# Redesigning a nanobody against a bacterial XRE-family helix-turn-helix regulator

Target sequence: MINTNYEYYEDYEITRSDRWSIADRIRQSRESKNLTKTEMADLLDMTSDNYTRIESGRQLCTTTNLIKICRILGVSADYLLFAGTEDGFVAEVRMLFKGRDEKELKKGINILKAYFGTESERNE

Starting nanobody, numbered sequentially like the target: QVQLQESGGGLVQAGGSLRLSCAASGSISGIISMGWYRQAPGKEREFVAGILKAGSARYADSVKGRFTISRDNAKNTVYLQMNSLKPEDTAVYYCAVEELSPTTPVNLFGGNVDYWGQGTQVTVSS

All structures here were modeled, so read every effect on binding as a prediction.

## Met54, Gly58 and Ser105

The nanobody received methionine in place of Ala54, glycine in place of Arg58 and serine in place of Pro105. In CDR2, Ala54 contacted target Asp42, while Arg58 formed a salt bridge with target Glu39 and hydrogen-bonded to target Asn34's backbone. Pro105, in CDR3, rested on target Gly74.

Predicted affinity fell sharply. No reliable complex emerged, and the lost salt bridge was only one possible cause.

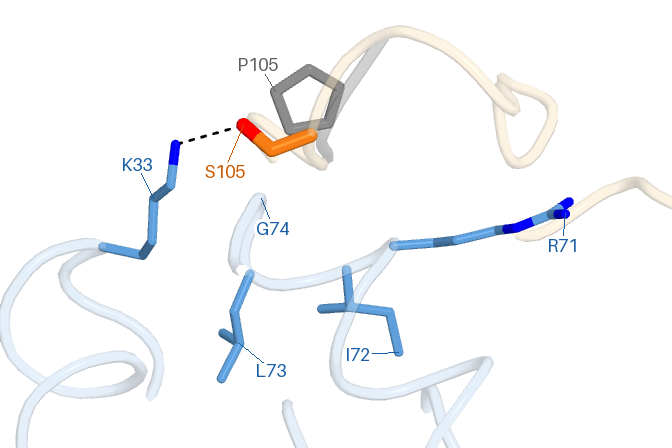
Serine in place of Pro105 near target Lys33 and Arg71 to Gly74, with the old side chain gray, the new one orange and target residues blue. The close-ups each come from a single predicted structure, whose polar contacts are dashed; the text follows the consensus of the predictions, so the two can differ.

## Val32, Asp56 and Tyr58

This mutant had valine in place of Ile32, aspartate in place of Ser56 and tyrosine in place of Arg58. Ile32, in CDR1, lay against target Leu43, and Ser56, in CDR2, touched target Glu39 and hydrogen-bonded to Asp42.

The combination was predicted to be very unfavorable for binding, and its placement was uncertain. Adding negative charge while removing positive charge probably suited this acidic patch poorly.

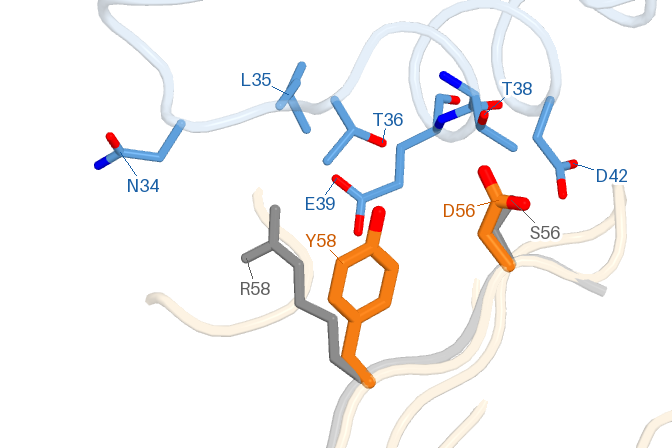
Asp56 and Tyr58 overlaid on the earlier pose, near target Asn34, Glu39 and Asp42.

## Val32, His52 and Asn58

Valine in place of Ile32 came with histidine in place of Leu52 and asparagine in place of Arg58. Leu52, in CDR2, nestled against target Glu39, Asp42 and Leu43.

The predicted change in binding was a large decrease. Without a dependable pose, the substitutions' effects could not be separated.

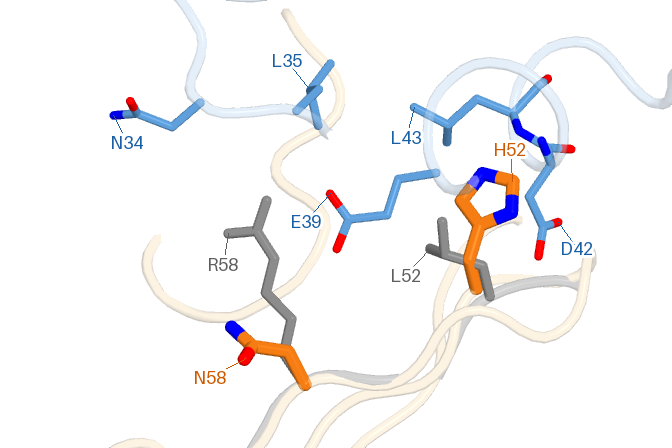
His52 and Asn58 overlaid on the earlier pose, near target Asn34, Glu39, Asp42 and Leu43.

## Asp56

Aspartate in place of Ser56 was tried alone, removing the hydroxyl beside target Asp42.

This mutant was expected to bind less tightly than the starting design, still the best so far. It had no convincing pose, but repulsion from target Glu39 and Asp42 was a likely reason.

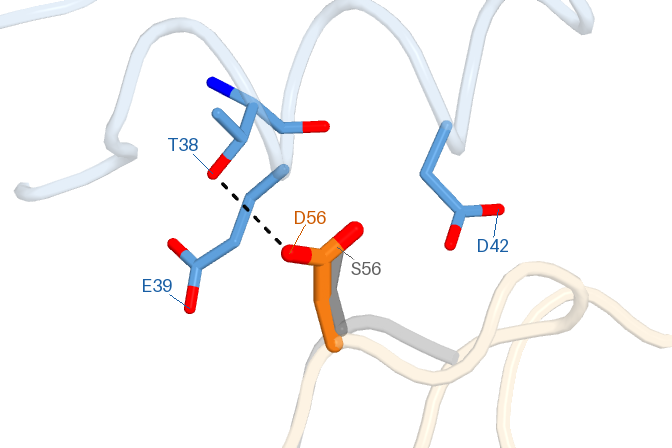
Aspartate in place of Ser56, beside target Thr38, Glu39 and Asp42.

## Asn52, Val100 and Ala106

Here the binder had asparagine in place of Leu52, valine in place of Leu100 and alanine in place of Val106. In CDR3, Leu100 grazed target Arg71 and Ile72, while Val106 leaned on Ile72 and shared a backbone hydrogen bond with it.

Computed affinity dropped steeply, leaving no trustworthy pose. All three substitutions removed nonpolar surface, which may have weakened packing.

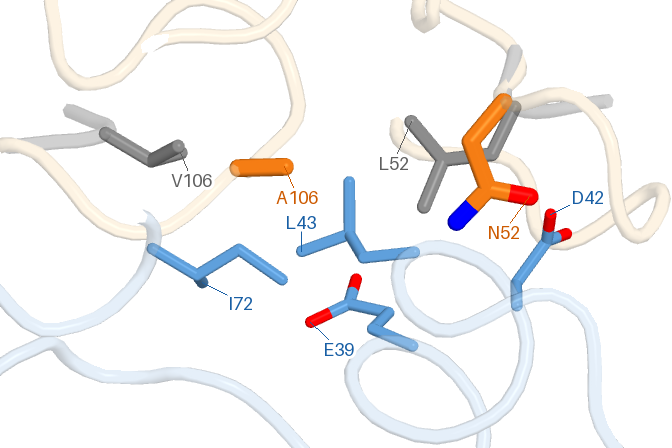
Asn52 and Ala106 overlaid on the earlier pose, near target Glu39, Asp42, Leu43 and Ile72.

## His54, Thr56 and Phe108

This mutant carried histidine in place of Ala54, threonine in place of Ser56 and phenylalanine in place of Leu108. The first two old residues contacted target Asp42, and Leu108, in CDR3, touched target Leu35.

The set was predicted to favor binding and became the best design so far. His54 added a hydrogen bond to target Asp45, Thr56 reached target Thr38, and both kept their bonds to Asp42. Phe108 lay against target Glu39. Elsewhere, Val106 picked up target Leu43 as Ile32 lost it, and Pro105 traded target Gly74 for Lys33. Fuller contact with the acidic patch plausibly helped, though no substitution could be credited alone.

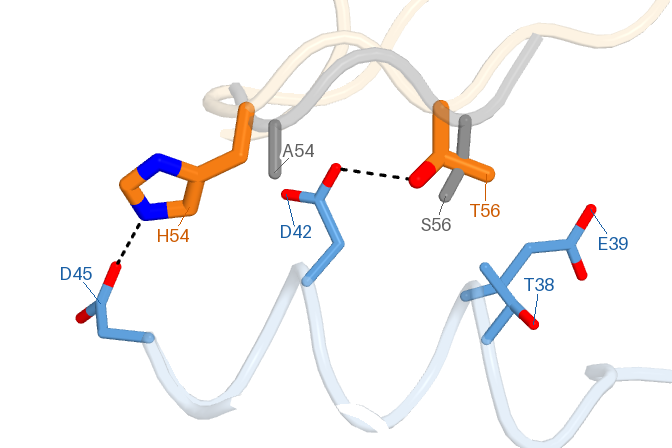
Thr56 and His54 with target Thr38, Glu39, Asp42 and Asp45.

## Met53

The new best design received methionine in place of Lys53, a CDR2 residue that formed a salt bridge with target Asp45 and a backbone hydrogen bond to Asp42.

The predicted effect was a decrease in binding. The backbone bond survived and His54 settled against target Asp45, but uncharged methionine could not form the salt bridge, which likely explained the loss.

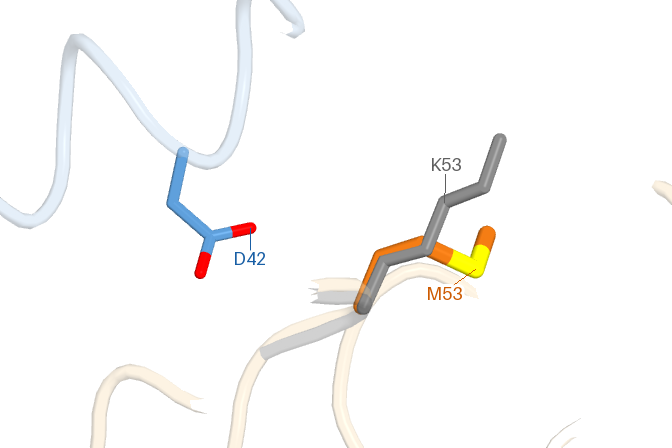
Methionine in place of Lys53 near target Asp42, with the old binder overlaid on the new pose.

## Ser55

Next came serine in place of Gly55, whose backbone hydrogen-bonded to target Asp42 from CDR2.

The mutant was expected to bind about as well as the best design so far and was not kept. The bond persisted, and serine's side chain apparently added nothing.

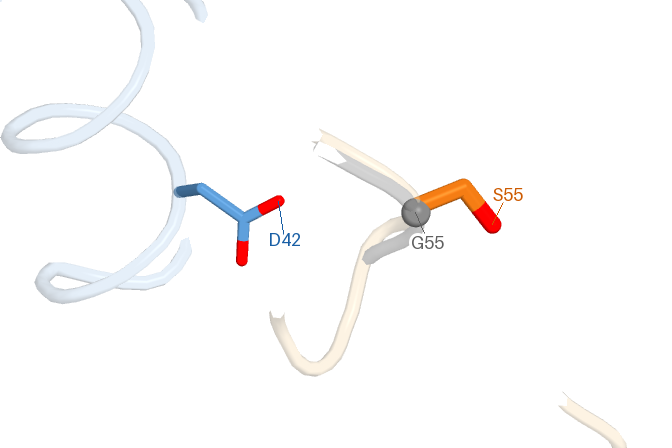
Serine in place of Gly55, beside target Asp42.

## Ile52, Ile58 and Tyr100

This mutant combined isoleucine in place of Leu52, isoleucine in place of Arg58 and tyrosine in place of Leu100. Leu52 and Arg58 both contacted target Glu39, and Leu100 rested on target Arg71.

Modeled affinity fell a long way, and no credible complex formed. Disturbing two of Glu39's partners at once may have contributed.

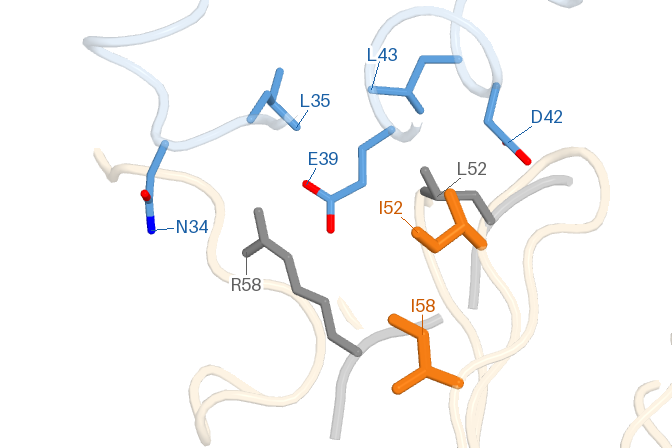
Ile52 and Ile58 near target Asn34, Leu35, Glu39, Asp42 and Leu43.

## Ile52

Isoleucine in place of Leu52 was tested alone, reshaping the side chain against target Glu39, Asp42 and Leu43.

It was predicted to be strongly unfavorable. Isoleucine touched the same three residues and His54 gained contact with target Asp45, but Lys53 lost its backbone bond to target Asp42. Branching closer to the backbone may have nudged the loop out of position.

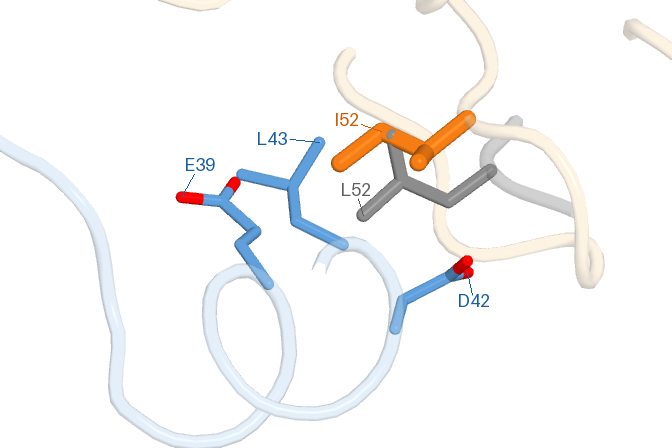
Isoleucine in place of Leu52, against target Glu39, Asp42 and Leu43.

## His52

Histidine in place of Leu52 put a polar ring at the same spot, facing target Leu43.

The computed change in binding was a large decrease, with no reliable pose. Together with the isoleucine result, this suggested that the site needed leucine's shape as well as its nonpolar character.

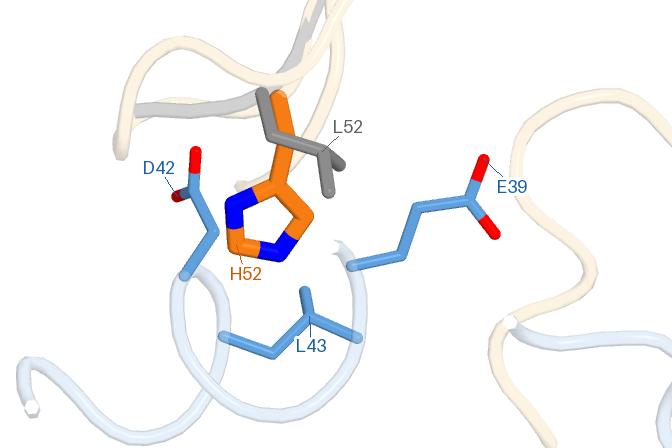
His52 overlaid on the earlier pose, near target Glu39, Asp42 and Leu43.

## Gly105

This mutant had glycine in place of Pro105, which now sat against target Lys33 and Leu73.

It was expected to bind more tightly and became the best design so far. Glycine itself only skimmed the target, but target Lys33 gained hydrogen bonds to the binder's Asn107 and the backbones of Thr104 and Val106. Removing proline's rigid ring probably let CDR3 settle around the lysine.

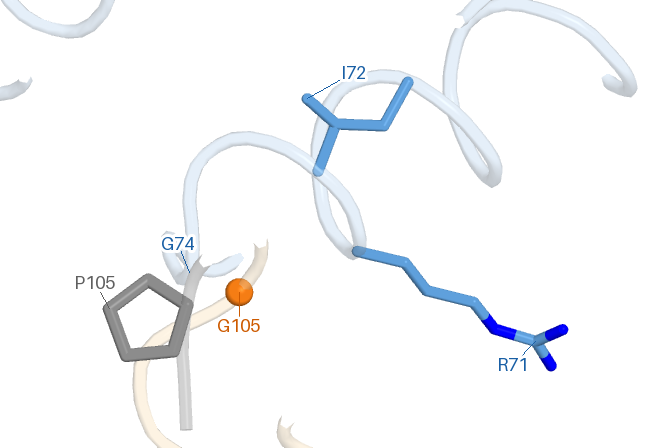
Glycine in place of Pro105 near target Arg71, Ile72 and Gly74, with the old binder overlaid on the new pose.

## Gly56, Glu101 and Asn103

The substitutions were glycine in place of Thr56, glutamate in place of Ser101 and asparagine in place of Thr103. Thr56 contacted target Thr38, Glu39 and Asp42, whereas Ser101 and Thr103, in CDR3, just brushed target Arg71 and Gly74, respectively.

Predicted affinity decreased. Gly56 kept only its backbone bond, and the other two stayed peripheral. Pro102 gained contact with target Arg71, but Val106 lost its bond to target Lys33. Losing threonine's hydroxyl and packing was a plausible cause.

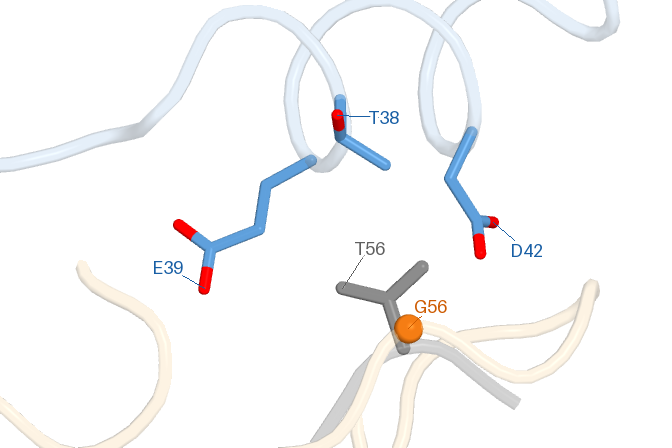
Glycine in place of Thr56, beside target Thr38, Glu39 and Asp42.

## Asp58, Gly103 and Gly104

Aspartate in place of Arg58 was joined by glycine in place of both Thr103 and Thr104. Arg58 paired with target Glu39, Thr103 lay at the interface's edge, and Thr104's backbone bonded to target Lys33.

The trio was predicted to be highly unfavorable and gave no convincing complex. Charge reversal beside Glu39 or an overly flexible CDR3 could have been responsible.

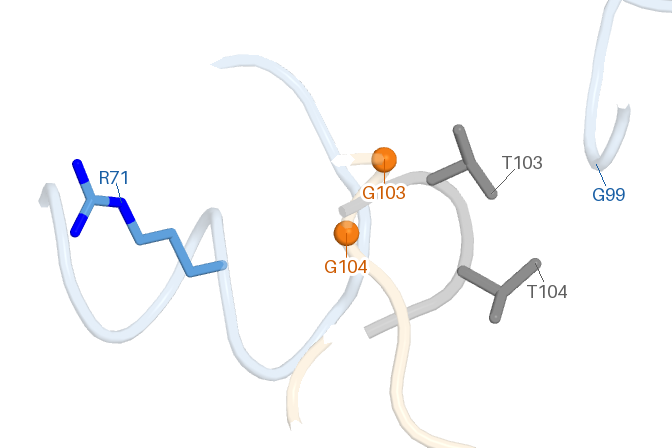
Gly103 and Gly104 overlaid on the earlier pose, near target Arg71 and Gly99.

## Asn56, Trp105 and Asp107

This mutant had asparagine in place of Thr56, tryptophan in place of Gly105 and aspartate in place of Asn107. Thr56 hydrogen-bonded to target Asp42 and Asn107 to target Lys33, which Gly105 lightly touched.

The predicted result was a large decrease in binding. Trp105 lay against target Lys33 and Lys98, but all three hydrogen bonds to Lys33 vanished. Asn56 kept its bonds to target Asp42 but lost Thr38, and Gly55 lost its bond to Asp42. The bulky ring may have displaced CDR3, though its effect was not isolated.

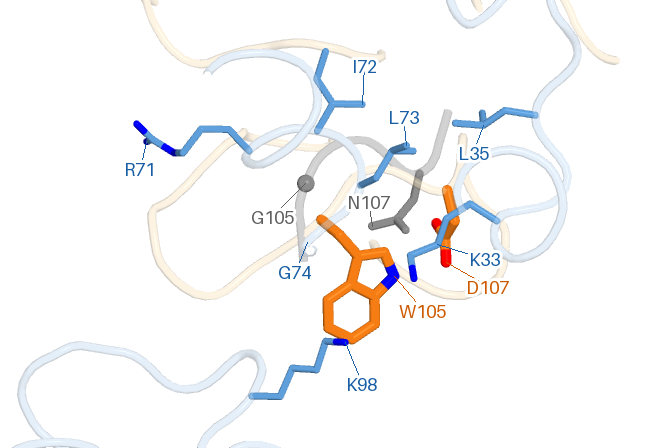
Trp105 and Asp107 near target Lys33, Ile72 and Lys98.

## Ile100

The binder received isoleucine in place of Leu100, which rested on target Arg71.

It was expected to bind about as tightly as the best design so far and was not kept. The contact remained, suggesting that this position was less sensitive to shape than position 52.

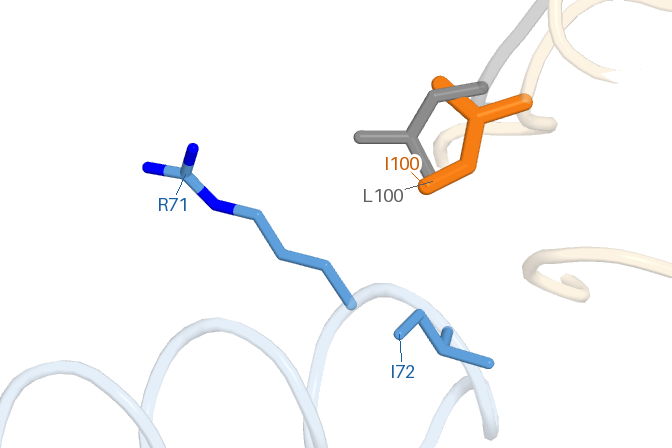
Isoleucine in place of Leu100, near target Arg71 and Ile72.

## Gln108

This mutant carried glutamine in place of Phe108, whose ring lay against target Glu39.

Computed affinity declined. Glutamine only grazed target Lys33, Val106 lost target Leu43, and Asn107 lost its bond to Lys33. Phe109 moved onto target Glu39 and Lys53 formed a salt bridge with target Asp45, evidently without compensating. The ring probably helped position CDR3.

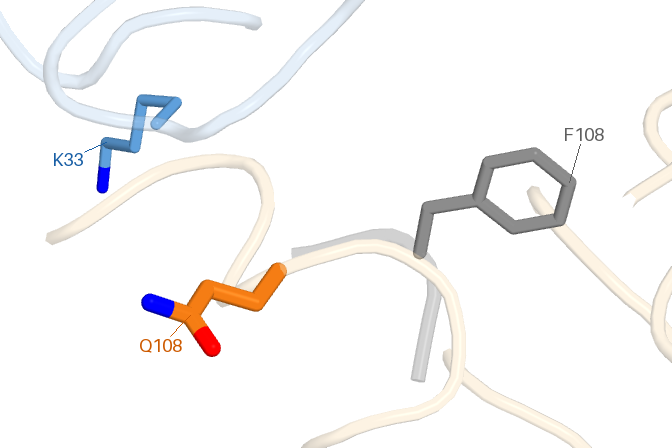
Glutamine in place of Phe108 near target Lys33, with the old binder overlaid on the new pose.

## What this target wants

The best design overall carried His54, Thr56, Gly105 and Phe108. It had a confidently modeled interface and was predicted to bind far better than the starting nanobody.

Final sequence: QVQLQESGGGLVQAGGSLRLSCAASGSISGIISMGWYRQAPGKEREFVAGILKHGTARYADSVKGRFTISRDNAKNTVYLQMNSLKPEDTAVYYCAVEELSPTTGVNFFGGNVDYWGQGTQVTVSS

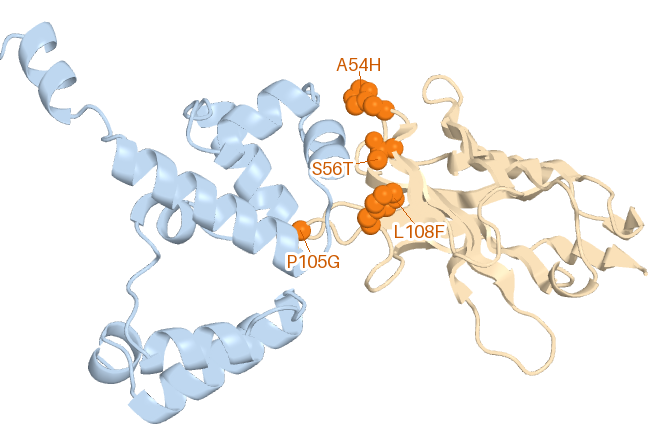
The final complex, with the target pale blue, the binder pale orange and the substituted side chains as orange spheres.

The predictions favored a CDR2 wrapped around target Asp42, with backbone hydrogen bonds from binder positions 53 to 56. They preferred leucine at 52, lysine at 53 and a small hydroxyl side chain at 56, with histidine at 54 reaching target Asp45. Arg58 also looked worth keeping for its salt bridge to target Glu39, although it was never changed alone.

In CDR3, they favored flexible glycine at 105, with Thr104, Val106 and Asn107 hydrogen-bonding to target Lys33. Val106 supplied nonpolar contact with target Leu43 and Ile72, and phenylalanine at 108 covered target Glu39. Serine at 55 and isoleucine at 100 were tolerated.

The predictions argued against reshaping Leu52, placing negative charge near target Glu39 and Asp42, swapping Phe108 for a polar side chain and, more tentatively, adding bulk at 105.